# Fitting a helical minibinder to an anti-sigma factor antagonist

How does a binder cover greasy side chains that sit among acidic ones? The site on this anti-sigma factor antagonist from Thalassobaculum mixes aspartates and glutamates with phenylalanine, leucine and alanine, spread over loops and helices. Burying nonpolar surface is generally favorable, but stripping water from a carboxylate is costly unless a polar partner replaces it.

Target sequence: MGFTIDKAGSHSVIAFEGDLDSAEVQMARGEVEALIGEGKPLVFDLSAVEFIDSSGIGLIVHAFRALSAKRSKVAICGASDQPLELLKATQLDRFMAFSDSPGEARIAVGVA

Starting binder, 73 residues: MEREELRRLLRRYEKRMRILAKRFREFLELYEESKENEDNEEEDEFNKKILEALGKQMKRYNKIMREIRRELQ

Predicted structure:
Amino acid sequence: MGFTIDKAGSHSVIAFEGDLDSAEVQMARGEVEALIGEGKPLVFDLSAVEFIDSSGIGLIVHAFRALSAKRSKVAICGASDQPLELLKATQLDRFMAFSDSPGEARIAVGVA
Amino acid sequence: MEREELRRLLRRYEKRMRILAKRFREFLELYEESKENEDNEEEDEFNKKILEALGKQMKRYNKIMREIRRELQ
Repeated sequence: MGFTIDKAGSHSVIAFEGDLDSAEVQMARGEVEALIGEGKPLVFDLSAVEFIDSSGIGLIVHAFRALSAKRSKVAICGASDQPLELLKATQLDRFMAFSDSPGEARIAVGVA
Repeated sequence: MEREELRRLLRRYEKRMRILAKRFREFLELYEESKENEDNEEEDEFNKKILEALGKQMKRYNKIMREIRRELQ
């Protein structure tokens, strides 16, 4: 339950666990805003996420729009099953990189 | 799996199912409205894909919930 943040590299990673729904988004919003303010590329690691709803998708889209205004990329890694199906149905894969692992996502957003 | 763990798991899937059902009803309404407006073909296809994804997820979750309920009998 919850999320973790890793800011060690030239990009940040926020990793969620369990359900990325309105309750989890509310808990994470302040930290995501802080990451946006830093302006580094951001990776959403969904490998431990079993379920996402429209609130979770909205958080990702918000970060994408805000960081794109700062010319920084956003990527998603590790999405599978329900999260992947819904994310693809919303066509987010046309606007940001989807990868299987954090290592691949780091490469996708690491081109500075 | 212990019965209390199964009950907690069932409650998680019930919550997810309520969310999926709400989203399905929302997009079904949007899809029916856009079907009546012939100028929104791209919106129709988008809503249809969302409905299909939600429907598949609801079917999968319903099967899981039935299995959990059977184990709790």

Every structure and outcome here comes from a prediction model, and no binding was measured. Each design is compared with the incumbent, the best design so far, and all substitutions are in the binder. The starting sequence is the first incumbent, though the model cannot place it reliably on the target.

## 1. Position 11

R to A at position 11 leaves the calculation essentially indifferent. Removing this long, charged side chain from the first helix leaves an alanine with no lasting contact to the target. The starting sequence remains the incumbent.

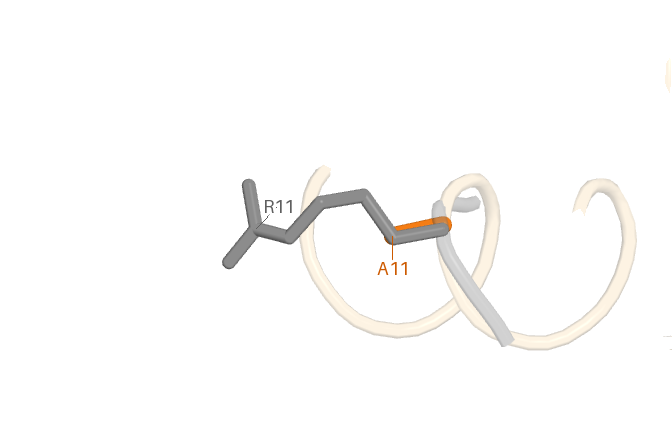
R to A at position 11, with no target residue near enough to draw; close-ups show old side chains in gray, new ones in orange and target residues in blue. Only one of the repeated predictions is pictured each time, with dashes for its possible hydrogen bonds; the text counts only contacts that most of the models share.

## 2. Position 67

E to A at position 67, in the second helix, is disfavored by the calculation. Removing a negative charge might seem sensible near an acidic site, but neither version docks convincingly, so contacts cannot explain the result. E67 stays.

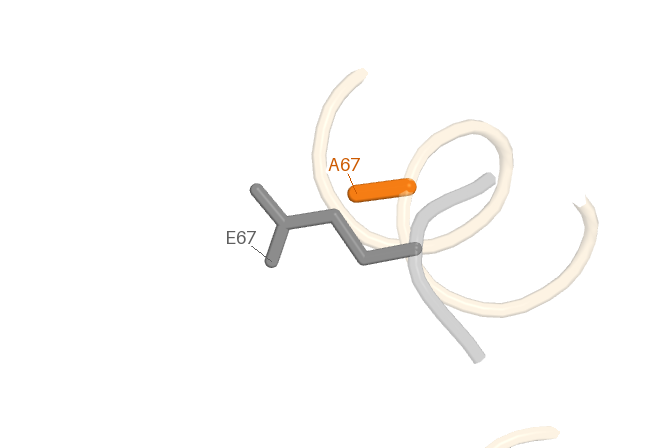
E to A at position 67, with no target residue close enough to appear.

## 3. Positions 53 and 56

A to T at position 53 and K to R at position 56 are together strongly favored, and the binder now has a well-defined placement. T53, in the second helix, rests against the target's helical residues E85, L86 and A89, while R56 makes no persistent contact.

Threonine offers a methyl group and a hydroxyl, plausibly suiting a partly greasy, partly charged patch. Neither substitution is tested alone, however, so the gain belongs to the pair. Both carry forward in the new incumbent.

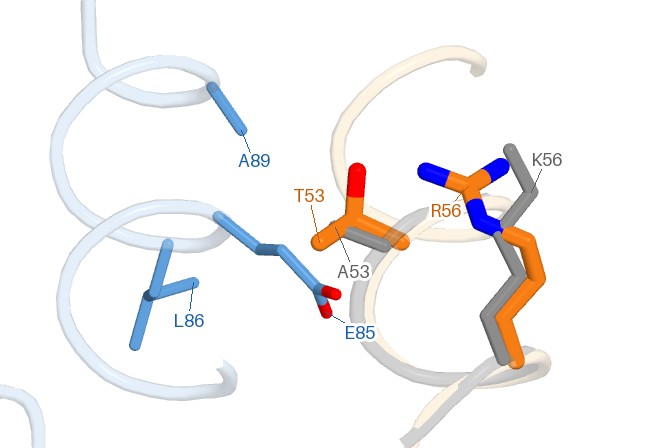
A to T at position 53 and K to R at position 56, with target E85, L86 and A89.

## 4. Positions 16 and 61

The calculation strongly disfavors R to K at position 16 with Y to F at position 61, and the defined placement is lost. In the incumbent, R16 on the first helix forms salt bridges to target D19 and E50 and lies against target F51, which Y61 also touches from the second helix.

Lysine keeps the charge but lacks arginine's flat, branched tip, and phenylalanine keeps the ring but lacks the hydroxyl. Either loss could matter, and neither substitution is kept.

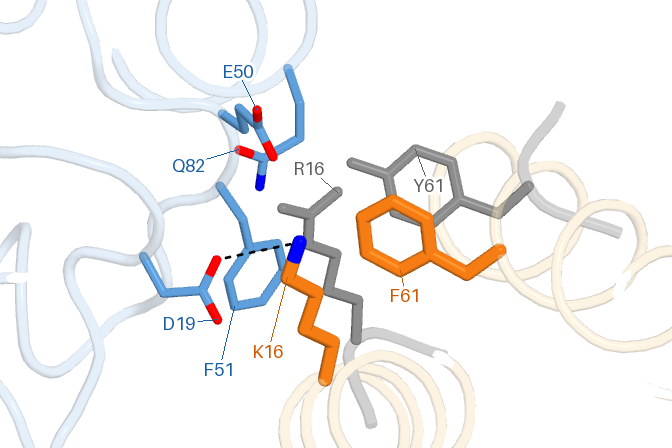
R to K at position 16 and Y to F at position 61, with target D19, E50, F51 and Q82.

## 5. Position 61

Y to L at position 61 is strongly disfavored on its own. Y61 packs against target F51, whereas the leucine variant finds no dependable position on the target. Being hydrophobic is evidently not enough here; tyrosine's reach, flat ring or hydroxyl may be needed. Y61 is retained.

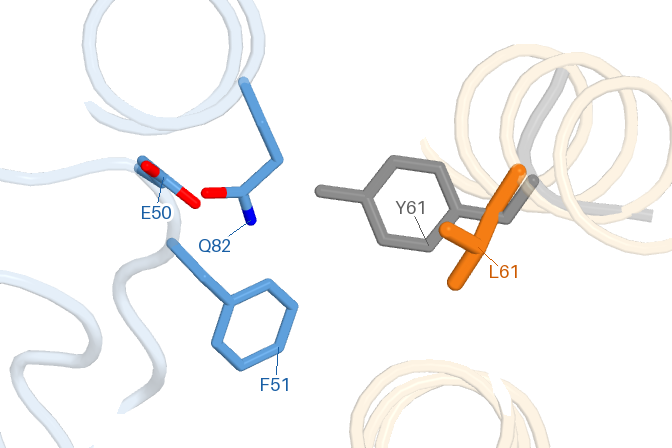
Y to L at position 61, overlaid on the incumbent's pose, with target E50, F51 and Q82.

## 6. Positions 16 and 19

R to S at position 16 plus I to V at position 19 is heavily disfavored, leaving the docking uncertain. Serine is too short and uncharged to reproduce R16's salt bridges. Valine removes a carbon from the binder's I19, which sits against target F51 and D53. Both could weaken the first helix's hold on the target loops, and the incumbent stands.

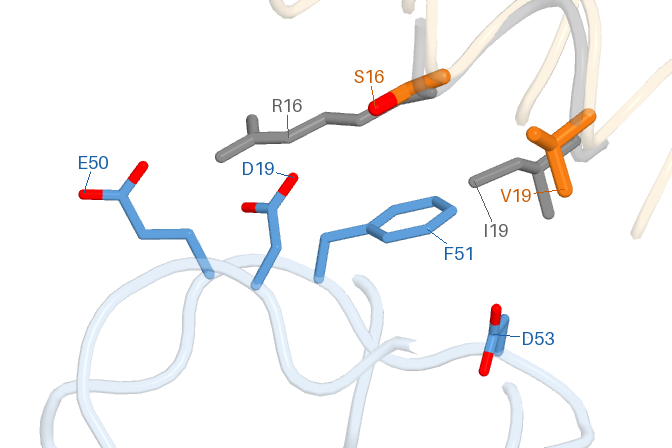
R to S at position 16 and I to V at position 19, overlaid on the incumbent's pose, with target D19, E50, F51 and D53.

## 7. Positions 12 and 16

Combining R to H at position 12 with R to Y at position 16 is strongly disfavored, and no reliable complex emerges. The incumbent's R12 pairs with target E50, alongside R16. Histidine is mostly uncharged at neutral pH and tyrosine is neutral, so the acidic loops probably lose their countercharges. Both arginines stay.

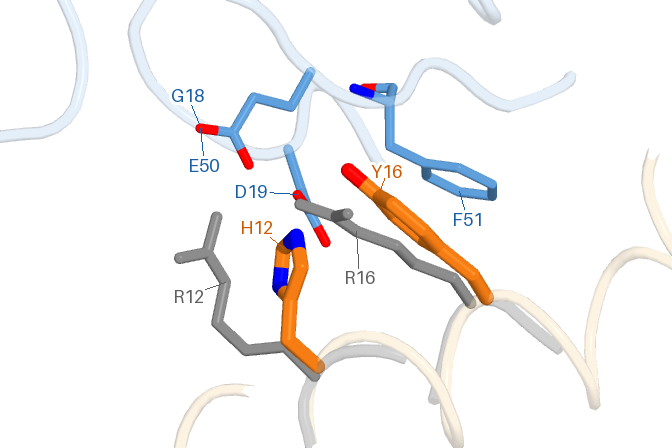
R to H at position 12 and R to Y at position 16, overlaid on the incumbent's pose, with target G18, D19, E50 and F51.

## 8. Positions 20 and 60

L to K at position 20 with R to N at position 60 is disfavored by a wide margin, and the model no longer settles on an arrangement. L20, in the first helix, contacts target F51, while R60, in the second, forms a salt bridge with target E85. The pair puts a charge at a greasy contact and removes one from an ionic contact. Either could explain the result, and both are dropped.

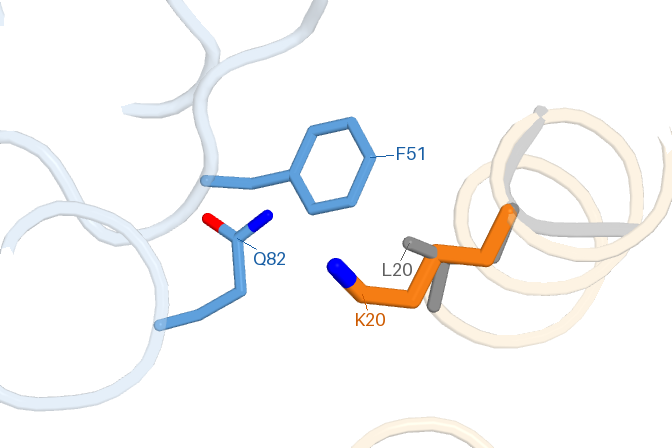
L to K at position 20, overlaid on the incumbent's pose, with target F51 and Q82.

## 9. Positions 16 and 53

The calculation weighs heavily against R to N at position 16 together with T to F at position 53, and the placement becomes doubtful. Asparagine cannot supply R16's charge to target D19 and E50. Phenylalanine may be too bulky where T53 meets target E85, L86 and A89. The effects cannot be separated, and the incumbent is unchanged.

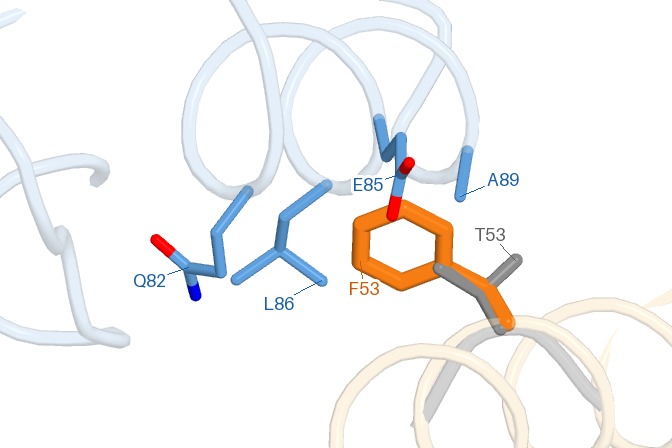
T to F at position 53, overlaid on the incumbent's pose, with target Q82, E85, L86 and A89.

## 10. Positions 46 and 50

F to H at position 46 and I to V at position 50 are strongly disfavored as a pair, with no trustworthy docking left. On the incumbent's second helix, F46 covers target T90 and Q91, and I50 covers target A89 and T90. A smaller, more polar ring and a shorter aliphatic side chain plausibly leave this patch poorly packed. Neither is adopted.

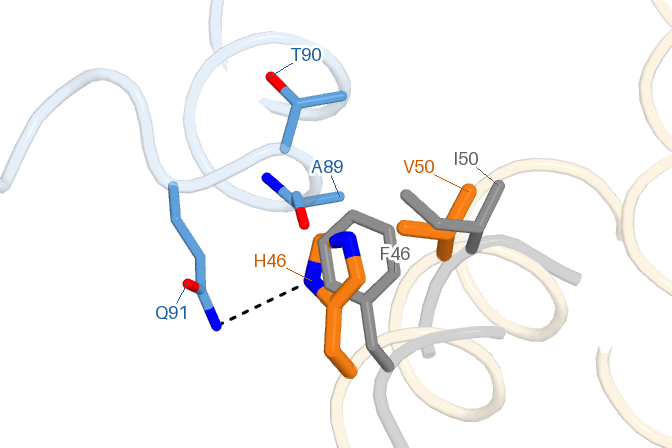
F to H at position 46 and I to V at position 50, with target A89, T90 and Q91.

## 11. Position 20

Alone, L to F at position 20 is strongly disfavored. The leucine's contact with target F51 gives way to an unresolved placement. Aromatic rings often pack well together, but this spot may not accommodate the larger, stiffer side chain. Together with the lysine variant, this suggests a need for leucine's compact, nonpolar shape. L20 remains.

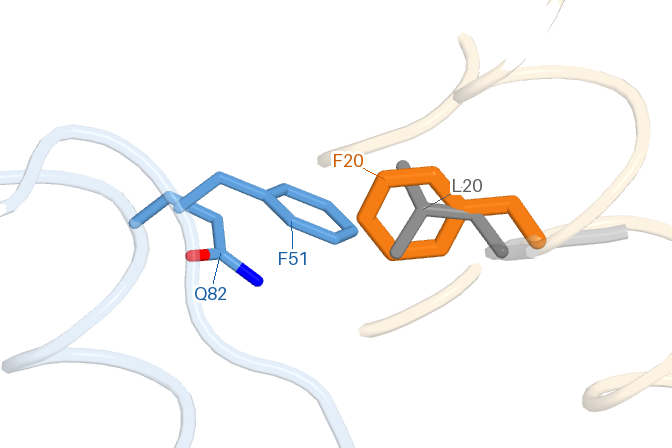
L to F at position 20, overlaid on the incumbent's pose, with target F51 and Q82.

## 12. Position 23

R to M at position 23 is strongly favored by the calculation. R23, in the first helix, only grazes target S54, whereas M23 settles against both D53 and S54 of the target.

An arginine near an aspartate looks attractive, but this one forms no salt bridge. Methionine's flexible, uncharged chain probably fits the surface more closely and costs less to take out of water. This design becomes the incumbent.

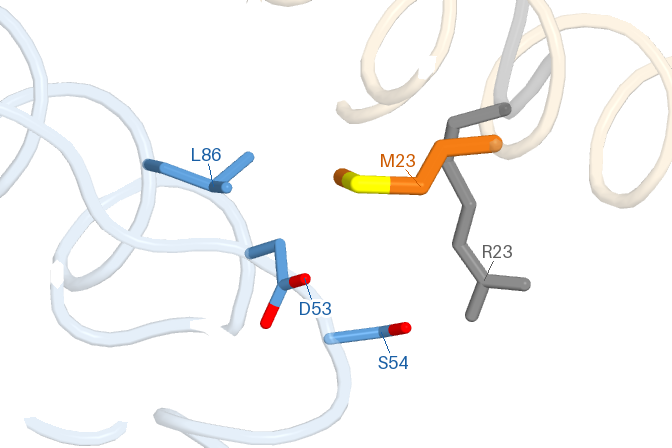
R to M at position 23, with target D53, S54 and L86.

## 13. Positions 54 and 61

L to Y at position 54 with Y to M at position 61 is disfavored, though the complex holds its shape. On the second helix, Y54 packs against target L86, which L54 only brushes. M61 keeps a contact with target F51, and the binder's R56 gains a salt bridge to target E85.

The added contacts do not explain the decline. Losing Y61 may outweigh them, but Y54 could also be responsible. The incumbent stays.

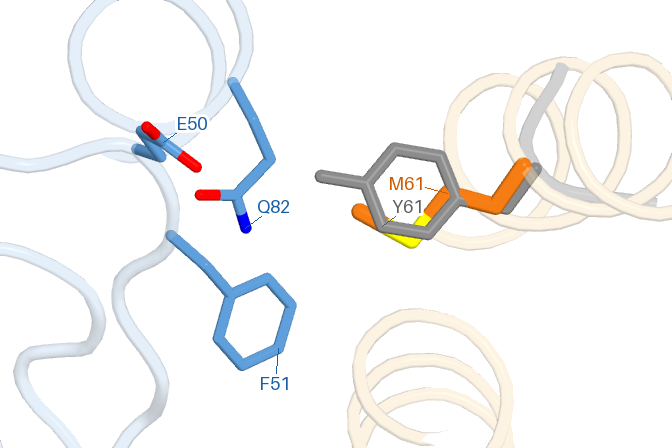
Y to M at position 61, with target E50, F51 and Q82.

## 14. Positions 23 and 61

M to V at position 23 alongside Y to A at position 61 is strongly disfavored, and the binder's position becomes uncertain. Valine probably lacks methionine's reach toward target D53 and S54, while alanine removes the ring beside target F51. Both shorten contacting side chains, and neither carries forward.

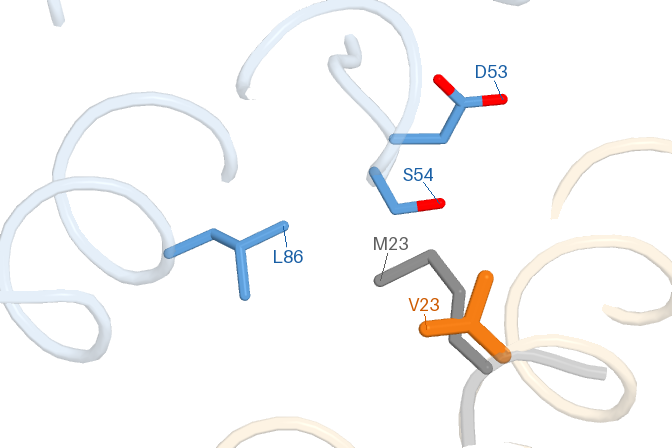
M to V at position 23, with target D53, S54 and L86.

## 15. Positions 1 and 46

M to P at position 1 and F to Y at position 46 are neither favored nor disfavored. Neither residue at the binder's N-terminus engages the target steadily. Y46 preserves the packing against target T90 and Q91 and adds a hydrogen bond to T90's backbone. That bond may merely replace one with water, and the incumbent is kept.

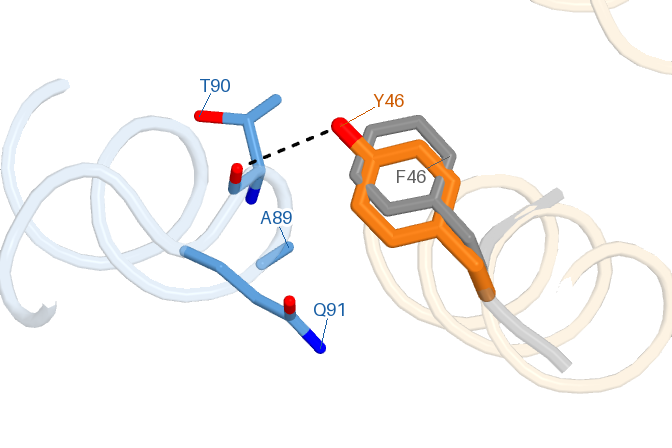
F to Y at position 46, with target A89, T90 and Q91.

## 16. Positions 15 and 42

The calculation is about neutral toward K to R at position 15 with E to K at position 42. On the first helix, K15's salt bridge to target D21 is exchanged for one from R15 to target D19, apparently an even trade. Position 42, on the second helix, has no sustained target contact with either charge. The incumbent holds.

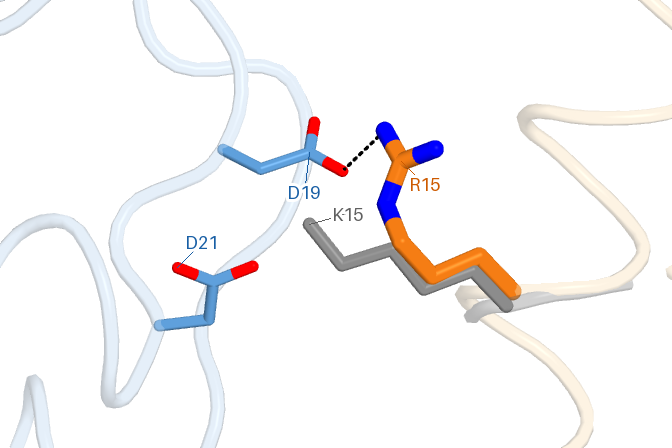
K to R at position 15, with target D19 and D21.

## What this target wants

The best design overall is design 12, which carries M23, T53 and R56. It is strongly favored over the start, and its interface is predicted with confidence.

Final binder: MEREELRRLLRRYEKRMRILAKMFREFLELYEESKENEDNEEEDEFNKKILETLGRQMKRYNKIMREIRRELQ

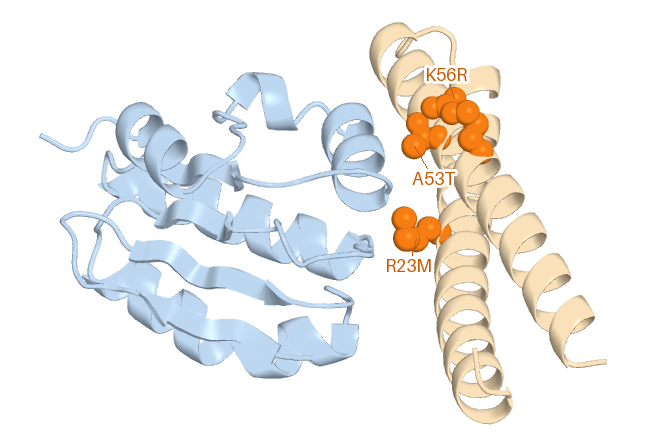
The final complex, with the target in pale blue, the binder in pale orange and side chains that differ from the start as orange spheres.

The predictions favor positive charges facing the target's acidic loops: lysine or arginine at binder position 15, and R16 reaching target D19 and E50. Every replacement of R16 is disfavored, though always with a second substitution. Target F51 is best met by closely fitted packing from the binder's I19, L20 and Y61, with flexible, nonpolar M23 against target D53 and S54.

Along the second helix, the favored arrangement has phenylalanine or tyrosine at position 46, with K49, I50 and compact T53 covering the target from E85 to Q91. The binder's Q57 hydrogen-bonds to target Q82, including its backbone, and to E85, which also pairs with the binder's R60. K49 and Q57 are never varied, so their roles rest on the modelled structure alone.

The clearest things to avoid are phenylalanine at position 20, leucine at 61 and a return to arginine at 23. Paired substitutions also caution against trimming packed side chains or removing salt-bridging arginines. An extra contact does not by itself improve a prediction, and the favored designs match both the shape and the charge of each patch.